# Mutating a minibinder against a ParB C-terminal domain-containing protein

The target is the centromere-binding protein ParB C-terminal domain-containing protein from Actinomycetes.

Target sequence: MTDRHAPHVDDQAVSGPAARTTATGYRSVSYYLPAALHARLKAAWWATRDCPDGAPTLSSLVEGIFLEYVTRAELEHNGGRPFPPAPRGAQGPRSGASEGHRLVAYYLPADLHARLKATWWALRDARTPALSSVVEALFVDAAANLEQRHNHGTPFPPAPDSARGVSRAAAVRQGEWMRREWENRRGESSAQG

Starting binder sequence: MSEPERLEEALAELEFEAFEQYDEDDPRFEPVLRAMADANEEVTADNIQRVRDAIEAYERLLR

All structures and binding outcomes here are computed predictions, untested by experiment.

## Variant 1: F19Y, Q21E, E24F

In the binder's first helix, F19 gains a hydroxyl and Q21 becomes acidic, while loop residue E24 turns aromatic. The starting design, our first parent sequence, has no reliable placement on the target, so its contacts are unknown.

Predicted binding moves in neither direction, and the parent stays. This variant cannot be placed either, so the tie says little about what these positions tolerate.

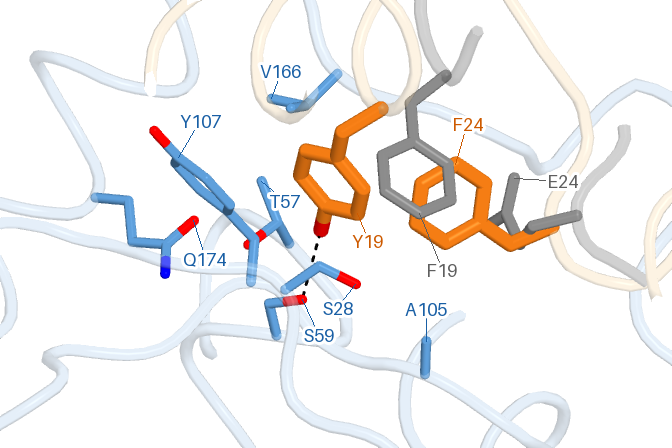
F19Y and E24F (old side chains gray, new ones orange), with target residues including S28, Y107 and V166 in blue. Here and below, any dashes link polar atoms that lie close in one sampled model; the discussion ignores those that don't recur across predictions.

## Variant 2: A12I, E15H, R34Y, E42Y

Binder A12 grows bulkier, and three charged residues take rings: E15 in helix 1, R34 in helix 2 and E42 in a loop. None has known contacts.

With these mutations, the binder is predicted to hold the target less tightly, and they are dropped. No dependable structure explains why.

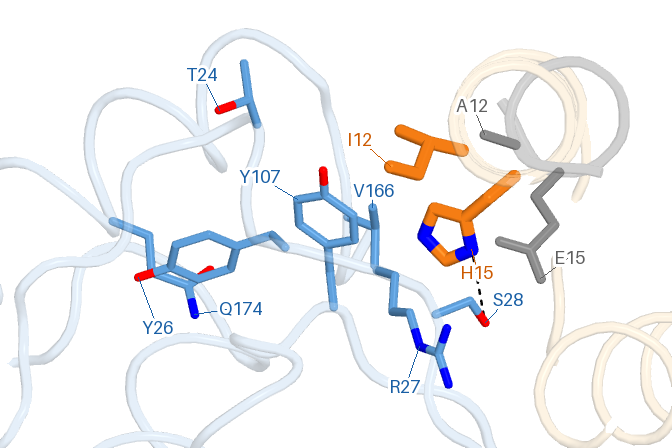
E15H and A12I, with target residues including Y26, R27 and S28.

## Variant 3: E9L, E15M, E30K, E42I

Four binder glutamates with unknown contacts change, three to hydrophobic residues and one to lysine.

Against the parent sequence, modelled binding is weaker, so the parent stands. The binder's position remains uncertain: adding hydrophobic surface does not automatically create an interface.

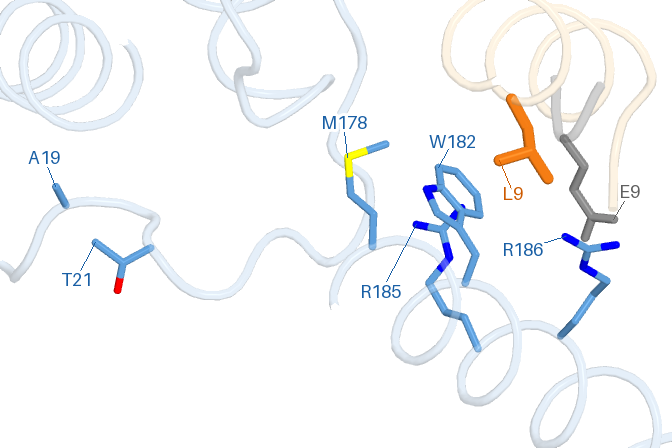
E9L, with target residues including M178, W182 and R185.

## Variant 4: M1R, E9F, E20D

The binder's first residue becomes arginine, while in helix 1, E9 turns aromatic and E20 shortens. Again, there are no earlier contacts to consult.

For this variant, predicted binding strength grows, and it becomes the parent sequence. The binder now has a defined position, with F9 against target W177 and M178. Binder D20 grazes target R164 and S167, and R1 finds no lasting partner. F9 is the likeliest contributor, since its ring suits tryptophan and methionine better than a carboxylate does, but its effect is not isolated.

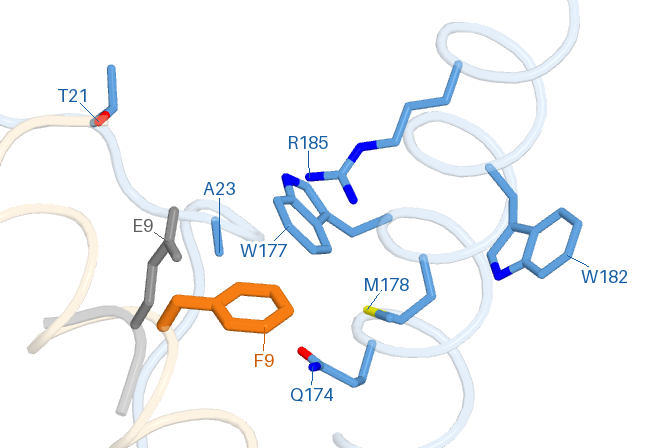
E9F, with target residues including W177, M178 and W182.

## Variant 5: D25I, E30N, R34K

Binder loop residue D25 rests against target H38, hydrogen-bonds to it and forms a salt bridge with K42. In helix 2, E30 touches target L103, and R34 lies near the like-charged target R94.

Predicted binding heads sharply downward, and the mutations are discarded. The binder loses its defined position. Isoleucine can make neither of the aspartate's polar interactions, so D25I is the main suspect.

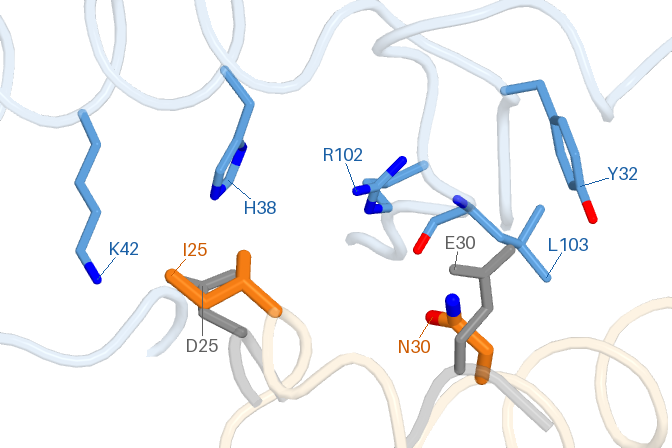
D25I and E30N, with target residues including H38, K42 and L103.

## Variant 6: F19Y, D20E, E24L

Binder F19 lies against target S28, V166 and S167, with a backbone hydrogen bond to R164. Binder D20 makes only glancing contacts, while E24 forms a salt bridge with target R164, touches V166 and hydrogen-bonds to its backbone.

With these changes, the binder is expected to bind far less tightly, and the parent is kept. No trustworthy complex emerges. An awkwardly buried hydroxyl or lost polar contacts could contribute, but the effects cannot be separated.

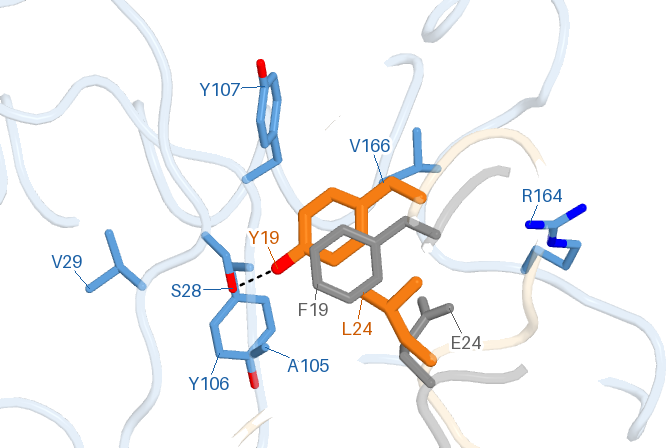
F19Y and E24L, with target residues including S28, R164 and V166.

## Variant 7: E8Q, P27A, M36S

Binder E8, in helix 1, forms a salt bridge with target R27. In the binder's second helix, P27 has no steady partner and M36 brushes target S28.

Compared with the parent sequence, computed binding is weaker, and the variant is set aside. Its placement is unresolved, leaving the lost charge, the lost rigidity of proline and the smaller side chain at position 36 all possible causes.

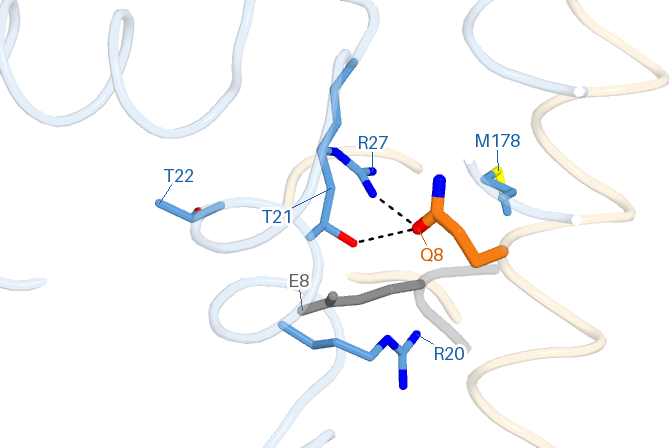
E8Q, with target residues including T22 and R27.

## Variant 8: E24N

A shorter, neutral amide replaces the binder glutamate that engages target R164 and V166.

For E24N, predicted binding strength shrinks, so the parent stays. The binder no longer docks reliably. In this parent, asparagine probably gives up the glutamate's interactions without offering anything in return.

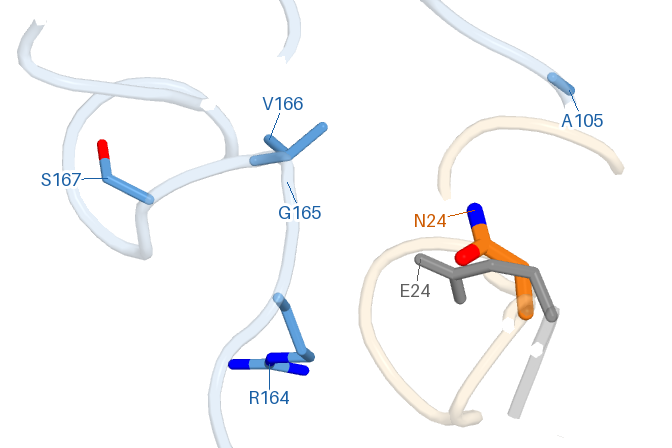
E24N, with target residues including R164, G165 and V166.

## Variant 9: E41W

Binder E41, at the end of helix 2, hydrogen-bonds to the backbone of target G89 and forms a salt bridge with K117. It becomes a bulky tryptophan.

The predicted direction for binding is downward, and E41 is retained. The new contacts cannot be read with confidence, but an indole ring is probably a poor substitute for a carboxylate among these polar partners.

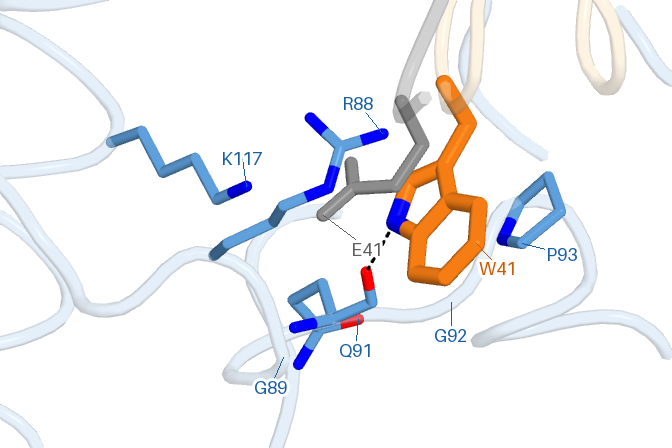
E41W, with target residues including R88, G89 and K117.

## Variant 10: D26R, P27I, L33F, E42Q

Binder D26 skims target R102, and P27 makes no lasting contact. Binder L33, in helix 2, nestles against target L103 and A105, while E42 pairs its charge with target R88.

With these mutations, the modelled binder holds on far less tightly, and none is kept. It finds no clear position. Repulsion from target R102, crowding by phenylalanine and a lost salt bridge are all plausible reasons.

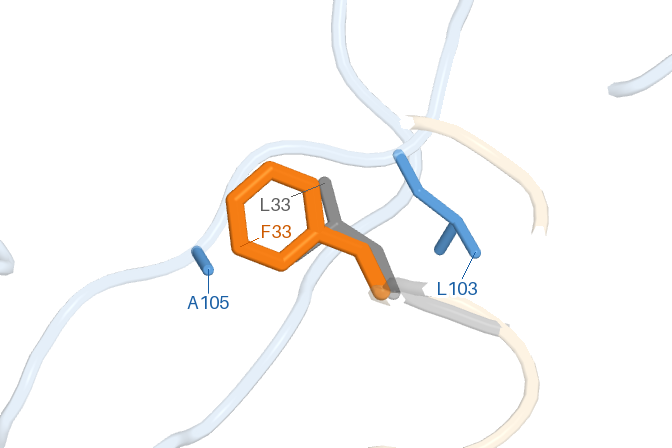
L33F, laid onto the parent's pose, with target L103 and A105.

## Variant 11: F9M, E13H, L33H, E42M

Two hydrophobic contacts are involved: binder F9 on target W177 and M178, and binder L33 on target L103 and A105. Binder E13 lightly touches target Q174, and E42 bridges to target R88.

Against the parent sequence, predicted binding is far weaker, so the parent continues. The complex is poorly defined, perhaps because both hydrophobic contacts are disturbed at once.

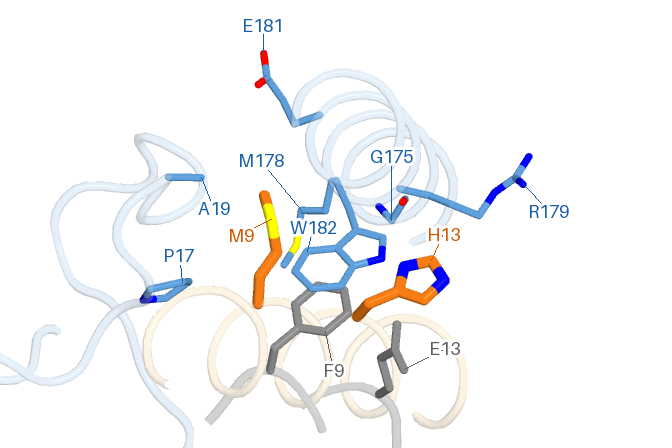
F9M and E13H, with target residues including M178, E181 and W182.

## Variant 12: D25S

Binder D25, the partner of target H38 and K42, becomes a small, uncharged serine.

For D25S, computed binding strength falls, and the mutation is rejected. The binder's placement becomes uncertain. Polarity alone seems insufficient here: serine, like isoleucine earlier, lacks the negative charge that complements target K42.

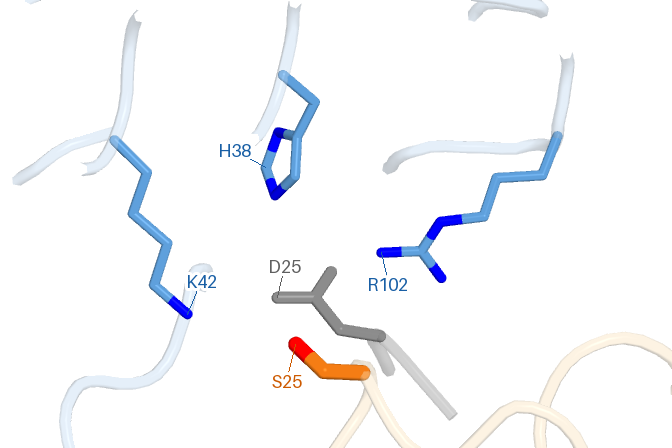
D25S, with target H38, K42 and R102.

## Variant 13: E5L, E8Q, E24P, R34L

Four binder charges are removed. E5, in helix 1, has no steady contact, E8 and E24 form salt bridges with target R27 and R164 respectively, and R34 sits near target R94.

Predicted binding moves sharply upward, and this becomes the parent sequence. Binder L5 lies against target E181, W182 and R185, and L34 meets target L103. Binder Q8 only grazes target R27 and W177, as P24 does target R102 and A105.

Other contacts shift too. Binder F9 gains target E181, and E15 settles against target R27 and S28 while losing a hydrogen bond to S28. Binder F19 loses its bond to target R164 and its contact with V166.

Broader hydrophobic packing and relief of charge repulsion plausibly outweigh the lost salt bridges. Proline may also stiffen the loop as asparagine could not, though no single mutation can be credited. E8Q has now appeared in both a losing and a winning group, so its own effect is unknown.

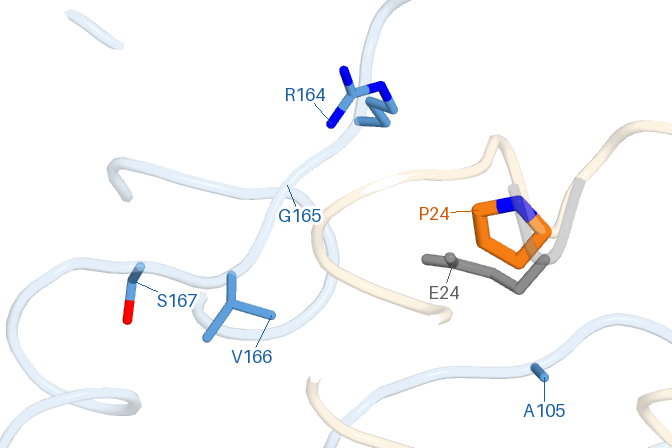
E24P, with target residues including A105, R164 and V166.

## Variant 14: F16D

Binder F16, in helix 1, sits against target Y107, V166 and A171. Aspartate replaces its ring with a short, charged group.

With F16D, the binder is predicted to bind much less tightly, and F16 stays. No convincing complex remains, probably because the mutation both removes packing and puts a charge against a largely nonpolar patch.

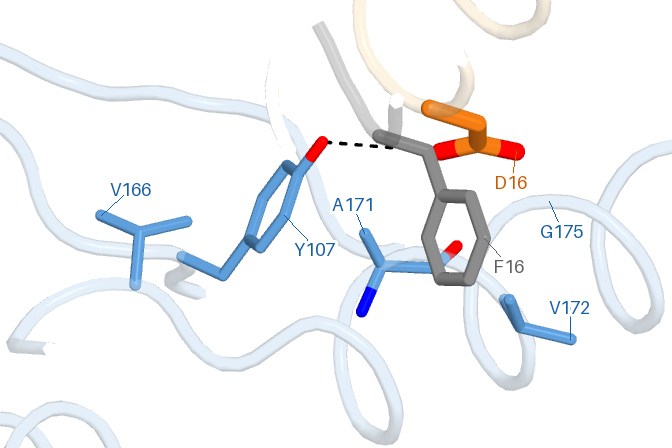
F16D, with target residues including Y107, V166 and A171.

## Variant 15: Q21R

Binder Q21, late in helix 1, makes only slight contact with target R164. Arginine adds length and a positive charge.

Relative to the parent sequence, modelled binding is stronger, and Q21R is carried forward. R21 still only brushes target R164, while binder D23 gains contact with target S162. The contacts do not readily explain the gain, although a small adjustment of the loop is possible.

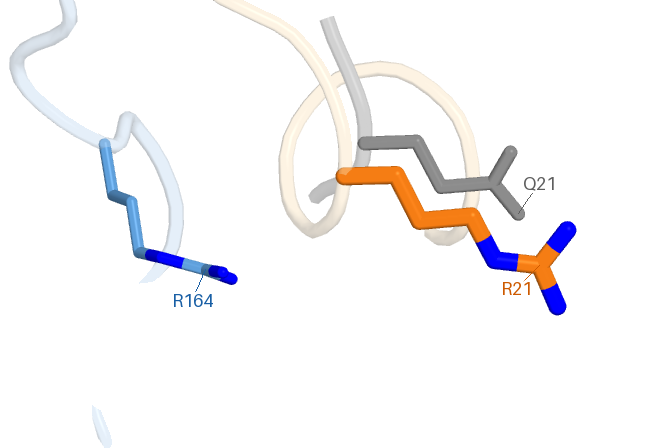
Q21R, with target R164.

## Variant 16: R6Q, F9Y, E13V

All three positions lie in the binder's first helix. R6 skims target R185, F9 contacts target W177, M178, E181 and W182, and E13 leans on target M178.

For this variant, expected binding strength shrinks greatly, and the parent is kept. Of the ring's partners, Y9 retains only target W182. Binder Q6 has no steady contact, and V13 scarcely reaches target M178. The added hydroxyl may displace the ring, though the other mutations could share responsibility.

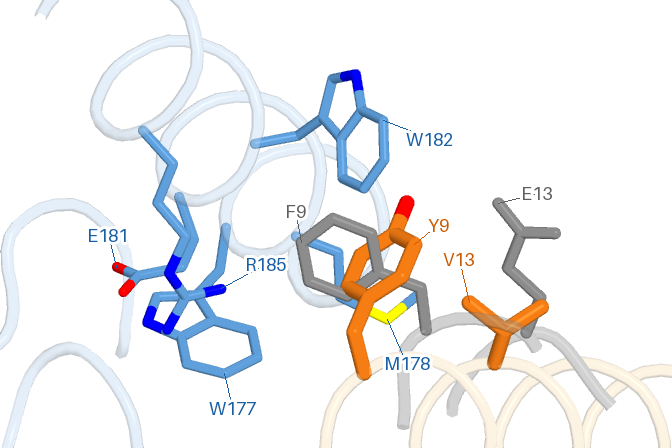
F9Y and E13V, with target residues including W177, M178 and W182.

## Variant 17: E15R, D25N, N40A, E41P

Binder E15 rests on target R27 and S28, N40 in helix 2 hydrogen-bonds to that R27, and both bond to the S28 backbone. Binder D25 engages target H38 and K42, with a backbone hydrogen bond to R102, while E41 now just grazes target R88.

Predicted binding turns steeply downward, and all four mutations are dropped. The binder cannot be placed reliably. Possible causes include repulsion from target R27, loss of the K42 salt bridge, missing hydrogen bonds and a proline distorting helix 2.

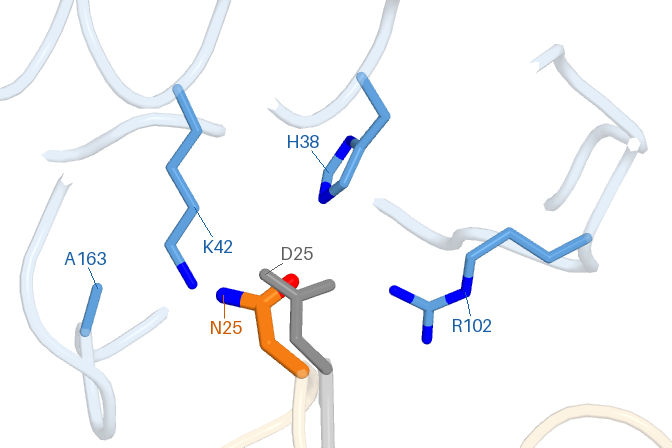
D25N, laid onto the parent's pose, with target residues including H38, K42 and R102.

## Variant 18: E41I

Binder E41, in light contact with target R88, becomes a branched, hydrophobic isoleucine.

With E41I, the binder is predicted to bind far less tightly, so the parent stands. Its docking becomes uncertain, and so slight a contact does not explain so large a loss. Since tryptophan and proline also remove the charge, longer-range attraction to basic target residues may matter.

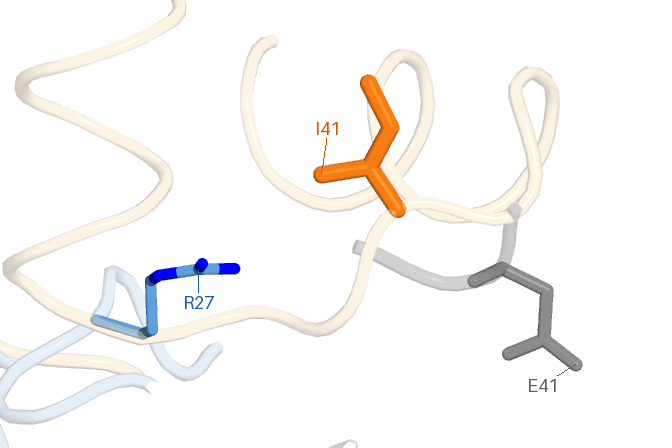
E41I, laid onto the parent's pose, with target R27.

## The final design

The best design is variant 15, carrying M1R, E5L, E8Q, E9F, E20D, Q21R, E24P and R34L. Its interface is confidently modelled, and its predicted binding is far better than that of the starting design.

Final binder sequence: RSEPLRLQFALAELEFEAFDRYDPDDPRFEPVLLAMADANEEVTADNIQRVRDAIEAYERLLR

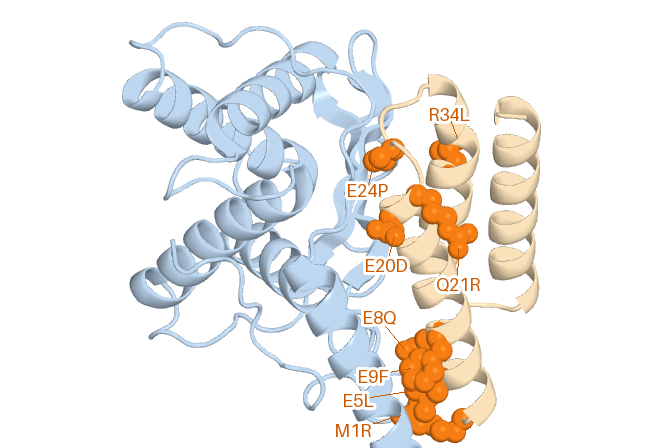
The final complex, with the target pale blue, the binder pale orange and side chains that differ from the start as orange spheres.

## What this target wants from a binder

The predictions favor a hydrophobic face along the binder's first helix. F9 meets the target helix around W177, M178 and W182, flanked by binder L5 and A12. F16 covers target Y107, V166 and A171, and F19 lies against target S28 and A105 to Y107. On helix 2, leucines at 33 and 34 suit the surface around target L103.

They also favor specific polar partners: aspartate at binder position 25 for target H38 and K42, and E15 and N40 for target R27 and S28. Binder D20 forms a salt bridge with target R164 in the final model. Arginine at 21 and glutamate at 41 are preferred for less obvious reasons.

The clearest things to avoid, judging by single mutations, are aspartate at binder position 16, serine at 25, bulky hydrophobic residues at 41 and asparagine in place of glutamate at 24, although proline is accommodated there. Grouped mutations argue more tentatively against replacing binder F9 or L33, or keeping a positive charge beside target R94.